A tyrosine, set in a loop between an arginine and an aspartate, marks this site on Intracellular protease 1, offering an antibody both a ring to pack against and a hydroxyl to bond with.

The target sequence: MKIAFVIYDGITLLDFAGVFDPITRLKTMGFRYDLRWDLCARKDTIRSTEGVTFTASRVDNNLAEYDYVIVPGETG

The starting antibody Fv: VH: EVQLQESGAELMKPGASVKISCKATGYTSTNSLIEWIKQRPGHSLEWIGEIWTNSGSAYYNEKVKGKVTFTADASSNTAYMQLSSLTSEDSAVYYCARIEYNYVYWGQGTTLTVSS VL: DIELTQSPATLSVTPGDSVSLSCRASQSYGNLLHWYQQKSHESPRLLIKYVNRLESGIPSRFSGSGSGTDFTLSINSVETEDFGVYFCQQNGVYSSTFGGGTKLDIK

Predicted starting complex, target first:
């Protein structure tokens, strides 16, 4: 199972962690040994509202490659 | 049960290229993860990288950058690893391993010998 | 990259002995530490996932323990079929690393 976590300038740390932490536990708690993910963005680095810098693992890649695409805080 | 069959042993000359196959049979998911592992005689296992068979999305060990290319044919459930510009350092057994949920399946290994 | 240091490199024992094999990681990546057995001329065989979860079909004399950077594979009462090489593996999101291996030999 391959997941894209979309990150962007103005993301909040809570919105990111609120989806990232529970979902990645599928791997660390042993439910999905085949779980992989990327942090996908429009540029190499993005900045949270709190001033934290994230490094993207993929930039402007084709999101159709993923089983799930998650945009933290999208409709918040 | 998923079974993996790798292509047969290869004897190659330095500078050549070779393509090793890994065919899955049995029940498989639509997007399967295939890992490639190298083992030189008397050495440990070395992770080369992985590919998702449906999308072709691949991740490589930095140590093999420019040496190795992964491809896959989802319709035949076959993954491929191509090694280029062969040297004696490429002489090894090459394994494929398929990961589905929490199950790991190993191929039988392909012995590659590169001799001058 | 994570480095995995296995010790000892070789361990010579008599069947019936109990043994512990060490795997030490250069940094902690949680419980994504797994153990493989490889017998001569065979593919690796997964024994234990996530430090201590025994795979189906693996004898209960095998067990795993550890946390942080220090991990142990234990074999209670070694049998003749257990001789071979044992590898630890740290499985990351974008990469995987194997230790150098511990060879379990008959004394």
């Amino acid at each position: 199972m391959k997941i894209a976590f979309v990150i962007y300038d103005g993301i909040t740390l809570l919105d990111f962690a609120g989806v990232f932490d529970p979902i990645t536990r599928l791997k660390t708690m042993g439910f999905r040994y085949d779980l992989r993910w990327d942090l996908c963005a429009r540029k190499d680095t993005i900045r949270s509202t709190e001033g934290v810098t994230f490094t993207a693992s993929r930039v402007d890649n084709n999101l159709a490659e993923y089983d799930y695409v998650i945009v933290p805080g999208e409709t918040g | 049960e998923v079974q993996l069959q790798e292509s047969g042993a290869e004897l190659m000359k330095p500078g050549a290229s070779v393509k090793i196959s890994c065919k899955a049979t049995g029940y498989t998911s639509t997007n399967s993860l295939i890992e490639w592992i190298k083992q030189r005689p008397g050495h440990s296992l070395e992770w080369i990288g992985e590919i998702w068979t449906n999308s072709g999305s691949a991740y490589y060990n930095e140590k093999v950058k420019g040496k190795v290319t992964f491809t896959a044919d989802a319709s035949s459930n076959t993954a491929y690893m191509q090694l280029s510009s062969l040297t004696s350092e490429d002489s090894a057994v090459y394994y494929c391993a398929r990961i589905e949920y929490n199950y790991v399946y190993w191929g039988q290994g392909t012995t590659l010998t590169v001799s001058s | 990259d994570i480095e995995l240091t296995q010790s000892p490199a070789t361990l010579s024992v008599t069947p019936g002995d109990s043994v512990s094999l060490s795997c030490r990681a250069s940094q902690s990546y949680g419980n994504l530490l797994h153990w493989y057995q490889q017998k001569s001329h065979e593919s690796p065989r997964l024994l234990i996932k996530y430090v201590n979860r025994l795979e189906s079909g693996i004898p209960s004399r095998f067990s795993g323990s550890g946390s942080g950077t220090d991990f142990t594979l234990s074999i209670n009462s070694v049998e003749t079929e257990d001789f071979g090489v044992y590898f630890c593996q740290q499985n990351g999101v974008y990469s995987s690393t194997f230790g150098g291996g511990t060879k379990l030999d008959i004394k």

Every structure and outcome here is a computed prediction, and no affinity has been measured. Numbering is sequential along each chain, and residues given without a chain belong to the target.

At the outset, Y33 lies among heavy-chain I99 and V104 and light-chain H34, K49 and Y50. Nearby, R36 forms salt bridges with heavy-chain E35 and E50. Each variant is compared with the incumbent, the best design so far.

The first variant combines heavy-chain W52H and N102F, and is less likely to bind, by the model. The tryptophan had covered M1, K2 and R36, while the asparagine bonded to the backbone of G30, F31 and Y33. Histidine offers less surface and phenylalanine no polar group, but no reliable pose emerges to show what matters.

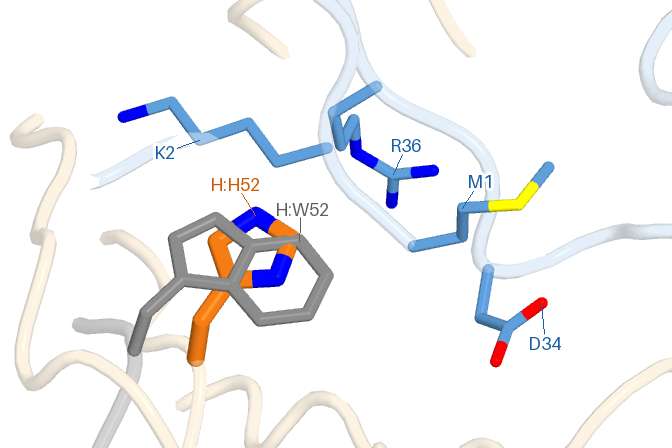
Heavy-chain W52H beside M1, K2, D34 and R36, with the old side chain gray, the new one orange and target residues blue. Here and below, any dashes link polar atoms that lie close in one sampled model; the text counts only contacts that most of the models share.

Heavy-chain L33N and S57W, with light-chain H34L, are predicted to be severely damaging. The original residues packed against R36, bonded to K2 and touched Y33, respectively. The variant's placement is too uncertain to single out a cause.

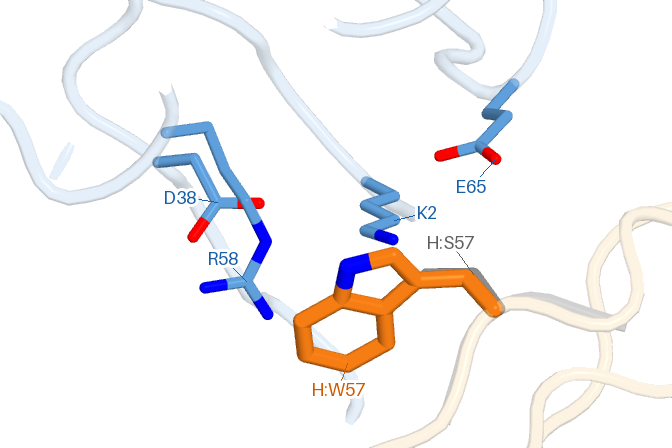
Heavy-chain S57W, laid onto the incumbent's pose, near K2, D38, R58 and E65.

Heavy-chain S57Y with light-chain L32D and N91M is predicted to be tolerated, scarcely changing the outcome. The tyrosine exchanges serine's bond to K2 for packing there and bonds to R58, N61 and Y66. The aspartate trades contact with T28 for a salt bridge to K27, and the methionine reaches K27 and Y33. These extra contacts bring no net gain, so the incumbent stays.

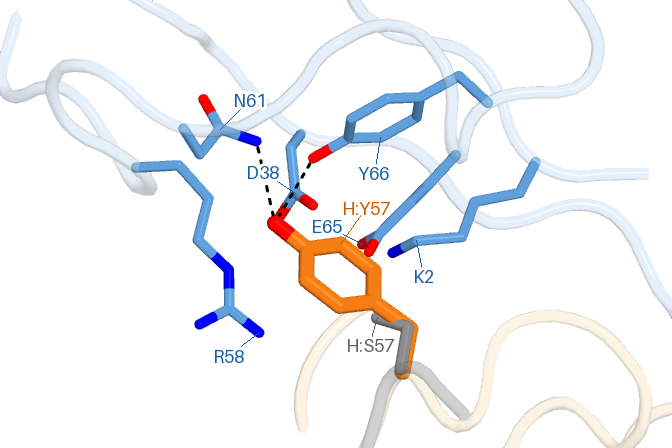
Heavy-chain S57Y among K2, D38, R58, N61, E65 and Y66.

With heavy-chain L33G and light-chain K49D, the modelled interface improves, and this variant becomes the incumbent. Lysine only packed against Y33, whereas aspartate also hydrogen-bonds to it, plausibly as an acceptor for the hydroxyl. Glycine gives up leucine's contact with R36, which also loses its salt bridge to heavy-chain E35, while heavy-chain N31 gains bonds to E65 and D67.

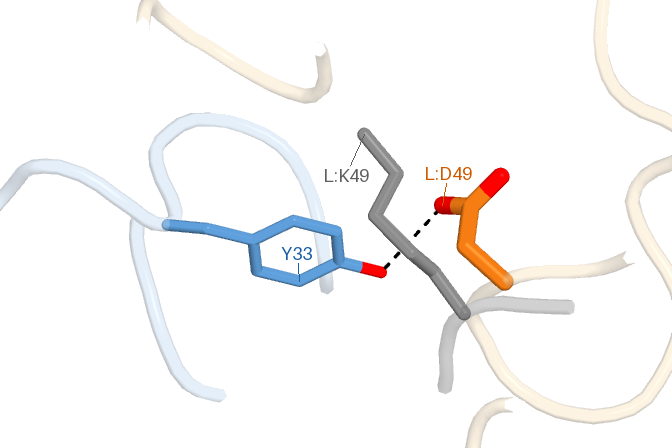
Light-chain K49D beside Y33.

The calculation strongly disfavors heavy-chain S55I paired with light-chain L32A. Serine had rested against E65, and leucine spanned K27, T28 and Y33. A greasy branch beside a carboxylate could be costly, as could lost packing, but the pose is unresolved.

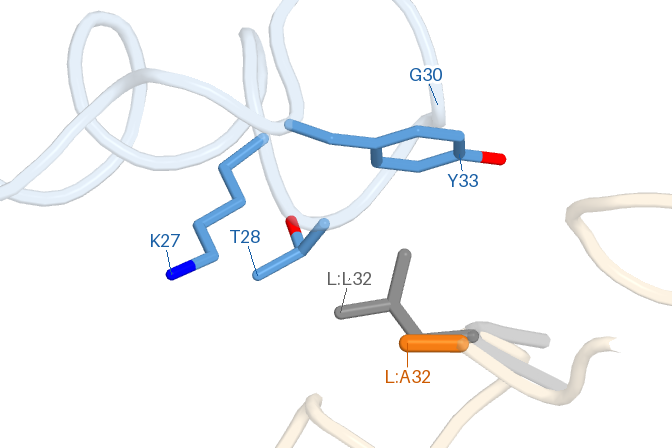
Light-chain L32A, laid onto the incumbent's pose, near K27, T28, G30 and Y33.

Heavy-chain G33L and I99V, together with light-chain Y94L, are predicted to be advantageous, and all are carried forward. The restored heavy-chain leucine now meets D34, and valine keeps isoleucine's contacts with Y33 and D34. The light-chain leucine packs against R36, where tyrosine had made a backbone bond and touched W37. The salt bridge from heavy-chain E35 returns, suggesting a better fit around R36.

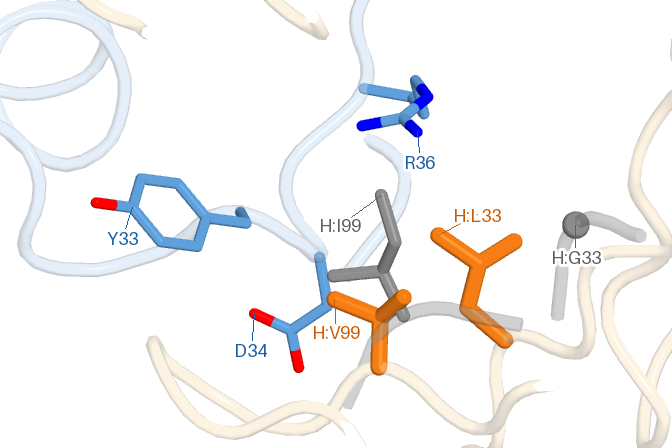
Heavy-chain I99V and G33L near Y33, D34 and R36.

Under heavy-chain L33V and V99M, the modelled interface deteriorates sharply. The shorter valine hardly reaches D34, while methionine retains the contacts with Y33 and D34. Contacts with E65, T28 and R36 lapse elsewhere, so the pair may shift the whole fit.

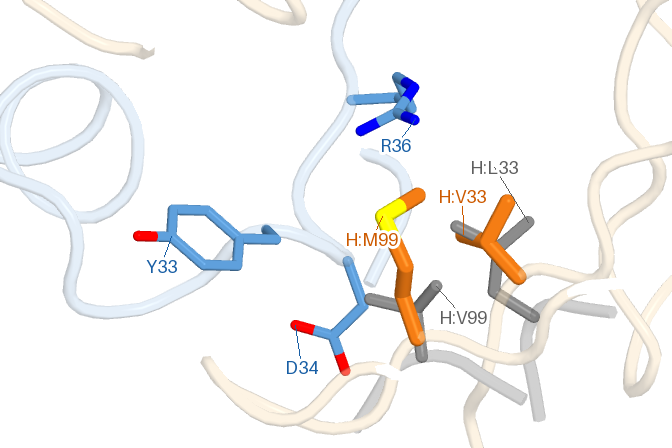
Heavy-chain V99M and L33V near Y33, D34 and R36.

A variant bearing heavy-chain Y101E and light-chain R53K is much less likely to bind, by the model. Glutamate gains a salt bridge to R32 but loses the backbone bond to D34. Lysine only grazes G30 and Y33, where arginine's broader head group bonded to both. The new charge pair apparently cannot compensate.

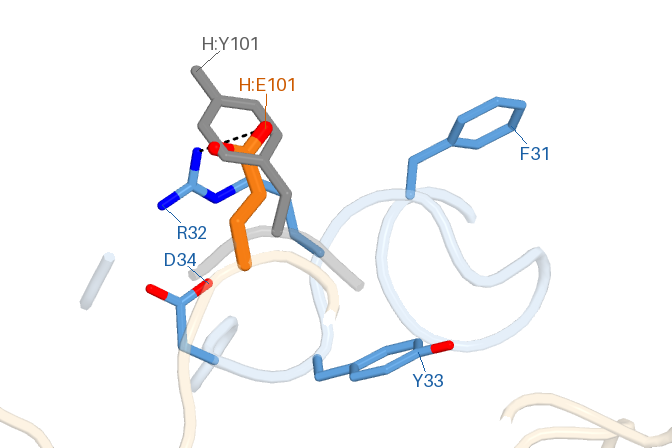
Heavy-chain Y101E beside F31, R32, Y33 and D34.

Light-chain L32H and L94G are heavily disfavored by the calculation. One leucine lay against K27 and Y33, the other against R36. Losing their nonpolar surfaces is a plausible cause, though no dependable pose confirms it.

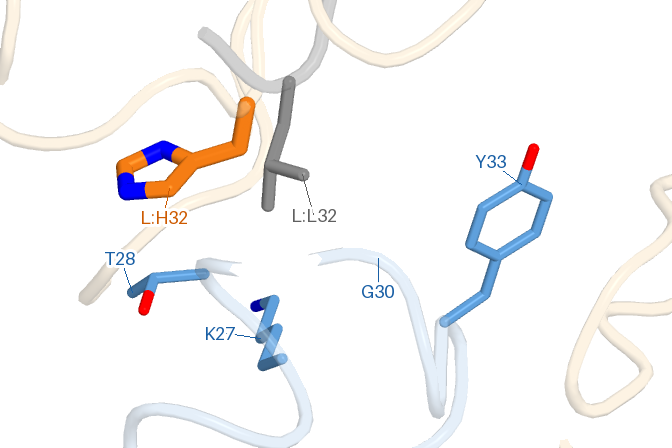
Light-chain L32H near K27, T28, G30 and Y33.

Light-chain D49P, Y50G and G92T together are predicted to be damaging. Proline touches Y33 but cannot bond to its hydroxyl, and glycine abandons tyrosine's hold on T28, M29 and G30. Threonine adds a backbone bond to K27, seemingly too little in return.

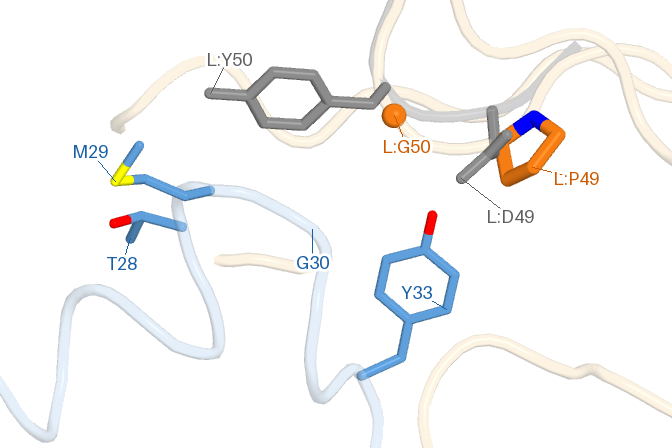
Light-chain Y50G and D49P near T28, M29, G30 and Y33.

Heavy-chain S57G with light-chain D49V makes the modelled interface deteriorate badly. Glycine forfeits serine's bonds to K2 and E65. Valine packs against Y33 without bonding, and light-chain R53 loses its bond there too, suggesting that packing alone serves this tyrosine poorly.

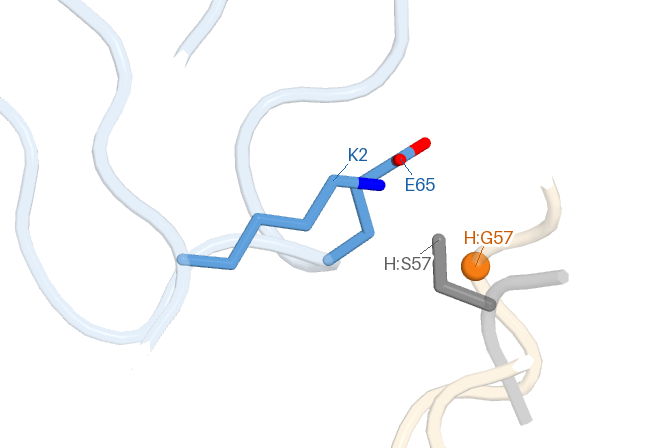
Heavy-chain S57G between K2 and E65.

Combining heavy-chain Y101L and light-chain L94H is predicted to do major damage. Histidine keeps contact with R36 and adds bonds to W37 and D38. Leucine still meets R32 and Y33, but the bond to D34 disappears, as does packing on D34 by heavy-chain L33 and W52. Loosening around that aspartate may outweigh the gains.

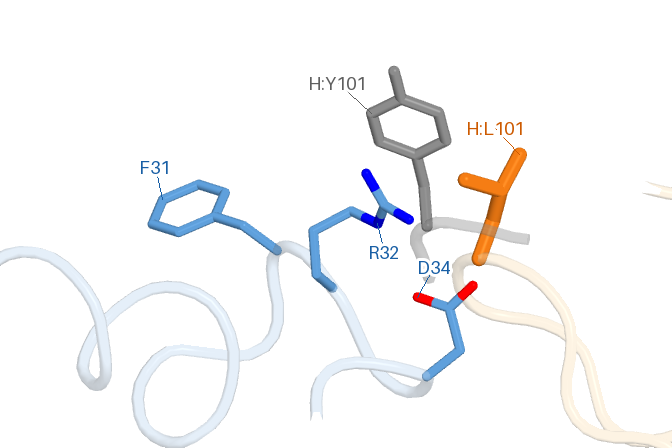
Heavy-chain Y101L beside F31, R32 and D34.

Heavy-chain N102T with light-chain G92M is favored by the calculation and takes over as the incumbent. Asparagine by now only packs against Y33, and threonine extends that contact to F31. Where glycine hardly reached K27, methionine makes a backbone bond to it and lies against T28 and W37. Either swap could help by filling unused space.

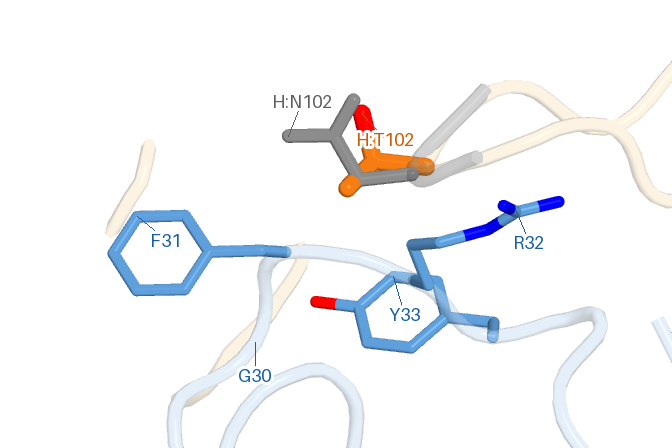
Heavy-chain N102T beside G30, F31, R32 and Y33.

Heavy-chain Y101D with light-chain L32Y and Y50F yields a variant far less likely to bind, by the model. Aspartate forms a salt bridge with R32 but brings its charge close to D34, probably a repulsive meeting. The new tyrosine loses leucine's contact with T28, and phenylalanine, lacking a hydroxyl, touches T28 without the former bond to its backbone.

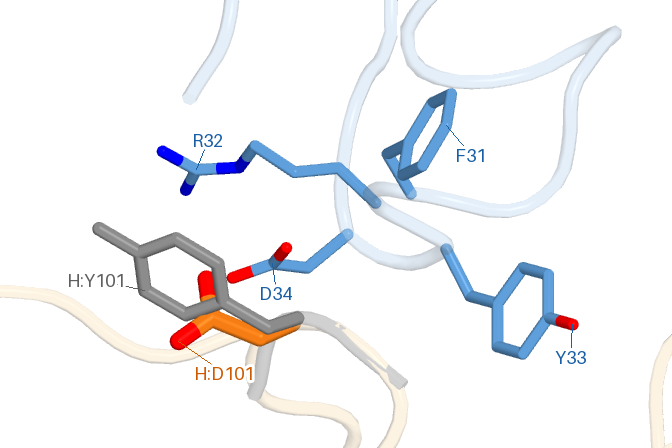
Heavy-chain Y101D beside F31, R32, Y33 and D34.

Heavy-chain S55G and E100L with light-chain Y50R are strongly disfavored by the calculation. Glycine lets go of E65, and leucine remains as distant from D34 as glutamate was. Arginine keeps only M29 among tyrosine's partners, perhaps because it lacks the flat ring and hydroxyl that suited this turn.

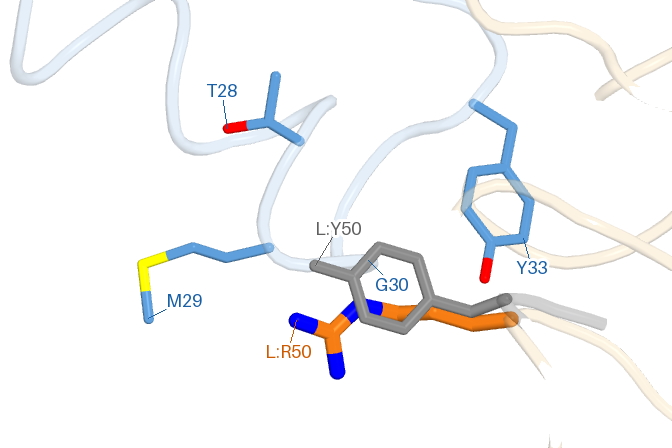
Light-chain Y50R near T28, M29, G30 and Y33.

The best design overall carries heavy-chain I99V and N102T and light-chain K49D, G92M and Y94L. Its interface is confidently modelled, and it is far more likely to bind than the starting antibody, by the model.

Its sequence: VH: EVQLQESGAELMKPGASVKISCKATGYTSTNSLIEWIKQRPGHSLEWIGEIWTNSGSAYYNEKVKGKVTFTADASSNTAYMQLSSLTSEDSAVYYCARVEYTYVYWGQGTTLTVSS VL: DIELTQSPATLSVTPGDSVSLSCRASQSYGNLLHWYQQKSHESPRLLIDYVNRLESGIPSRFSGSGSGTDFTLSINSVETEDFGVYFCQQNMVLSSTFGGGTKLDIK

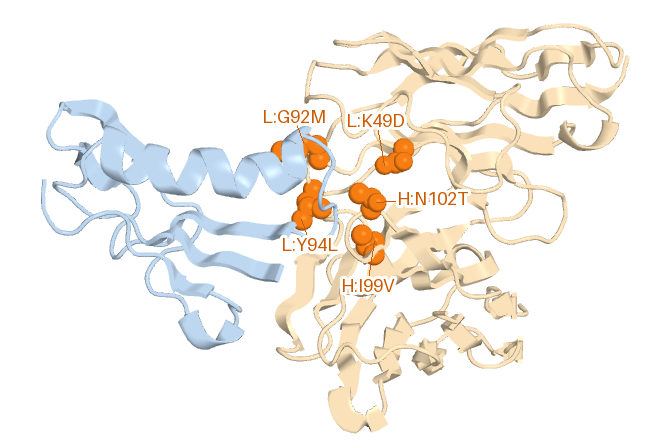
The final complex, with the target pale blue, the antibody pale orange and the side chains that differ from the start as orange spheres.

Since the swaps come in groups, the lessons for single positions are inferences. Around Y33, the predictions favor hydrogen-bonding partners, light-chain D49 and R53, backed by compact packing from heavy-chain V99 and T102. Along K27 to G30, they favor light-chain Y50 for its ring and hydroxyl, with light-chain L32 and M92 supplying nonpolar surface. At R32 and D34 they favor heavy-chain Y101, with heavy-chain L33 alongside D34. R36 sits between the carboxylates of heavy-chain E35 and E50, flanked by heavy-chain W52 and light-chain L94, while the small polar heavy-chain S55 and S57 suit E65 and K2.

The predictions disfavor variants that replace heavy-chain Y101, even with an acid that pairs with R32, remove the hydroxyl of light-chain Y50, or put a nonpolar residue in place of light-chain D49.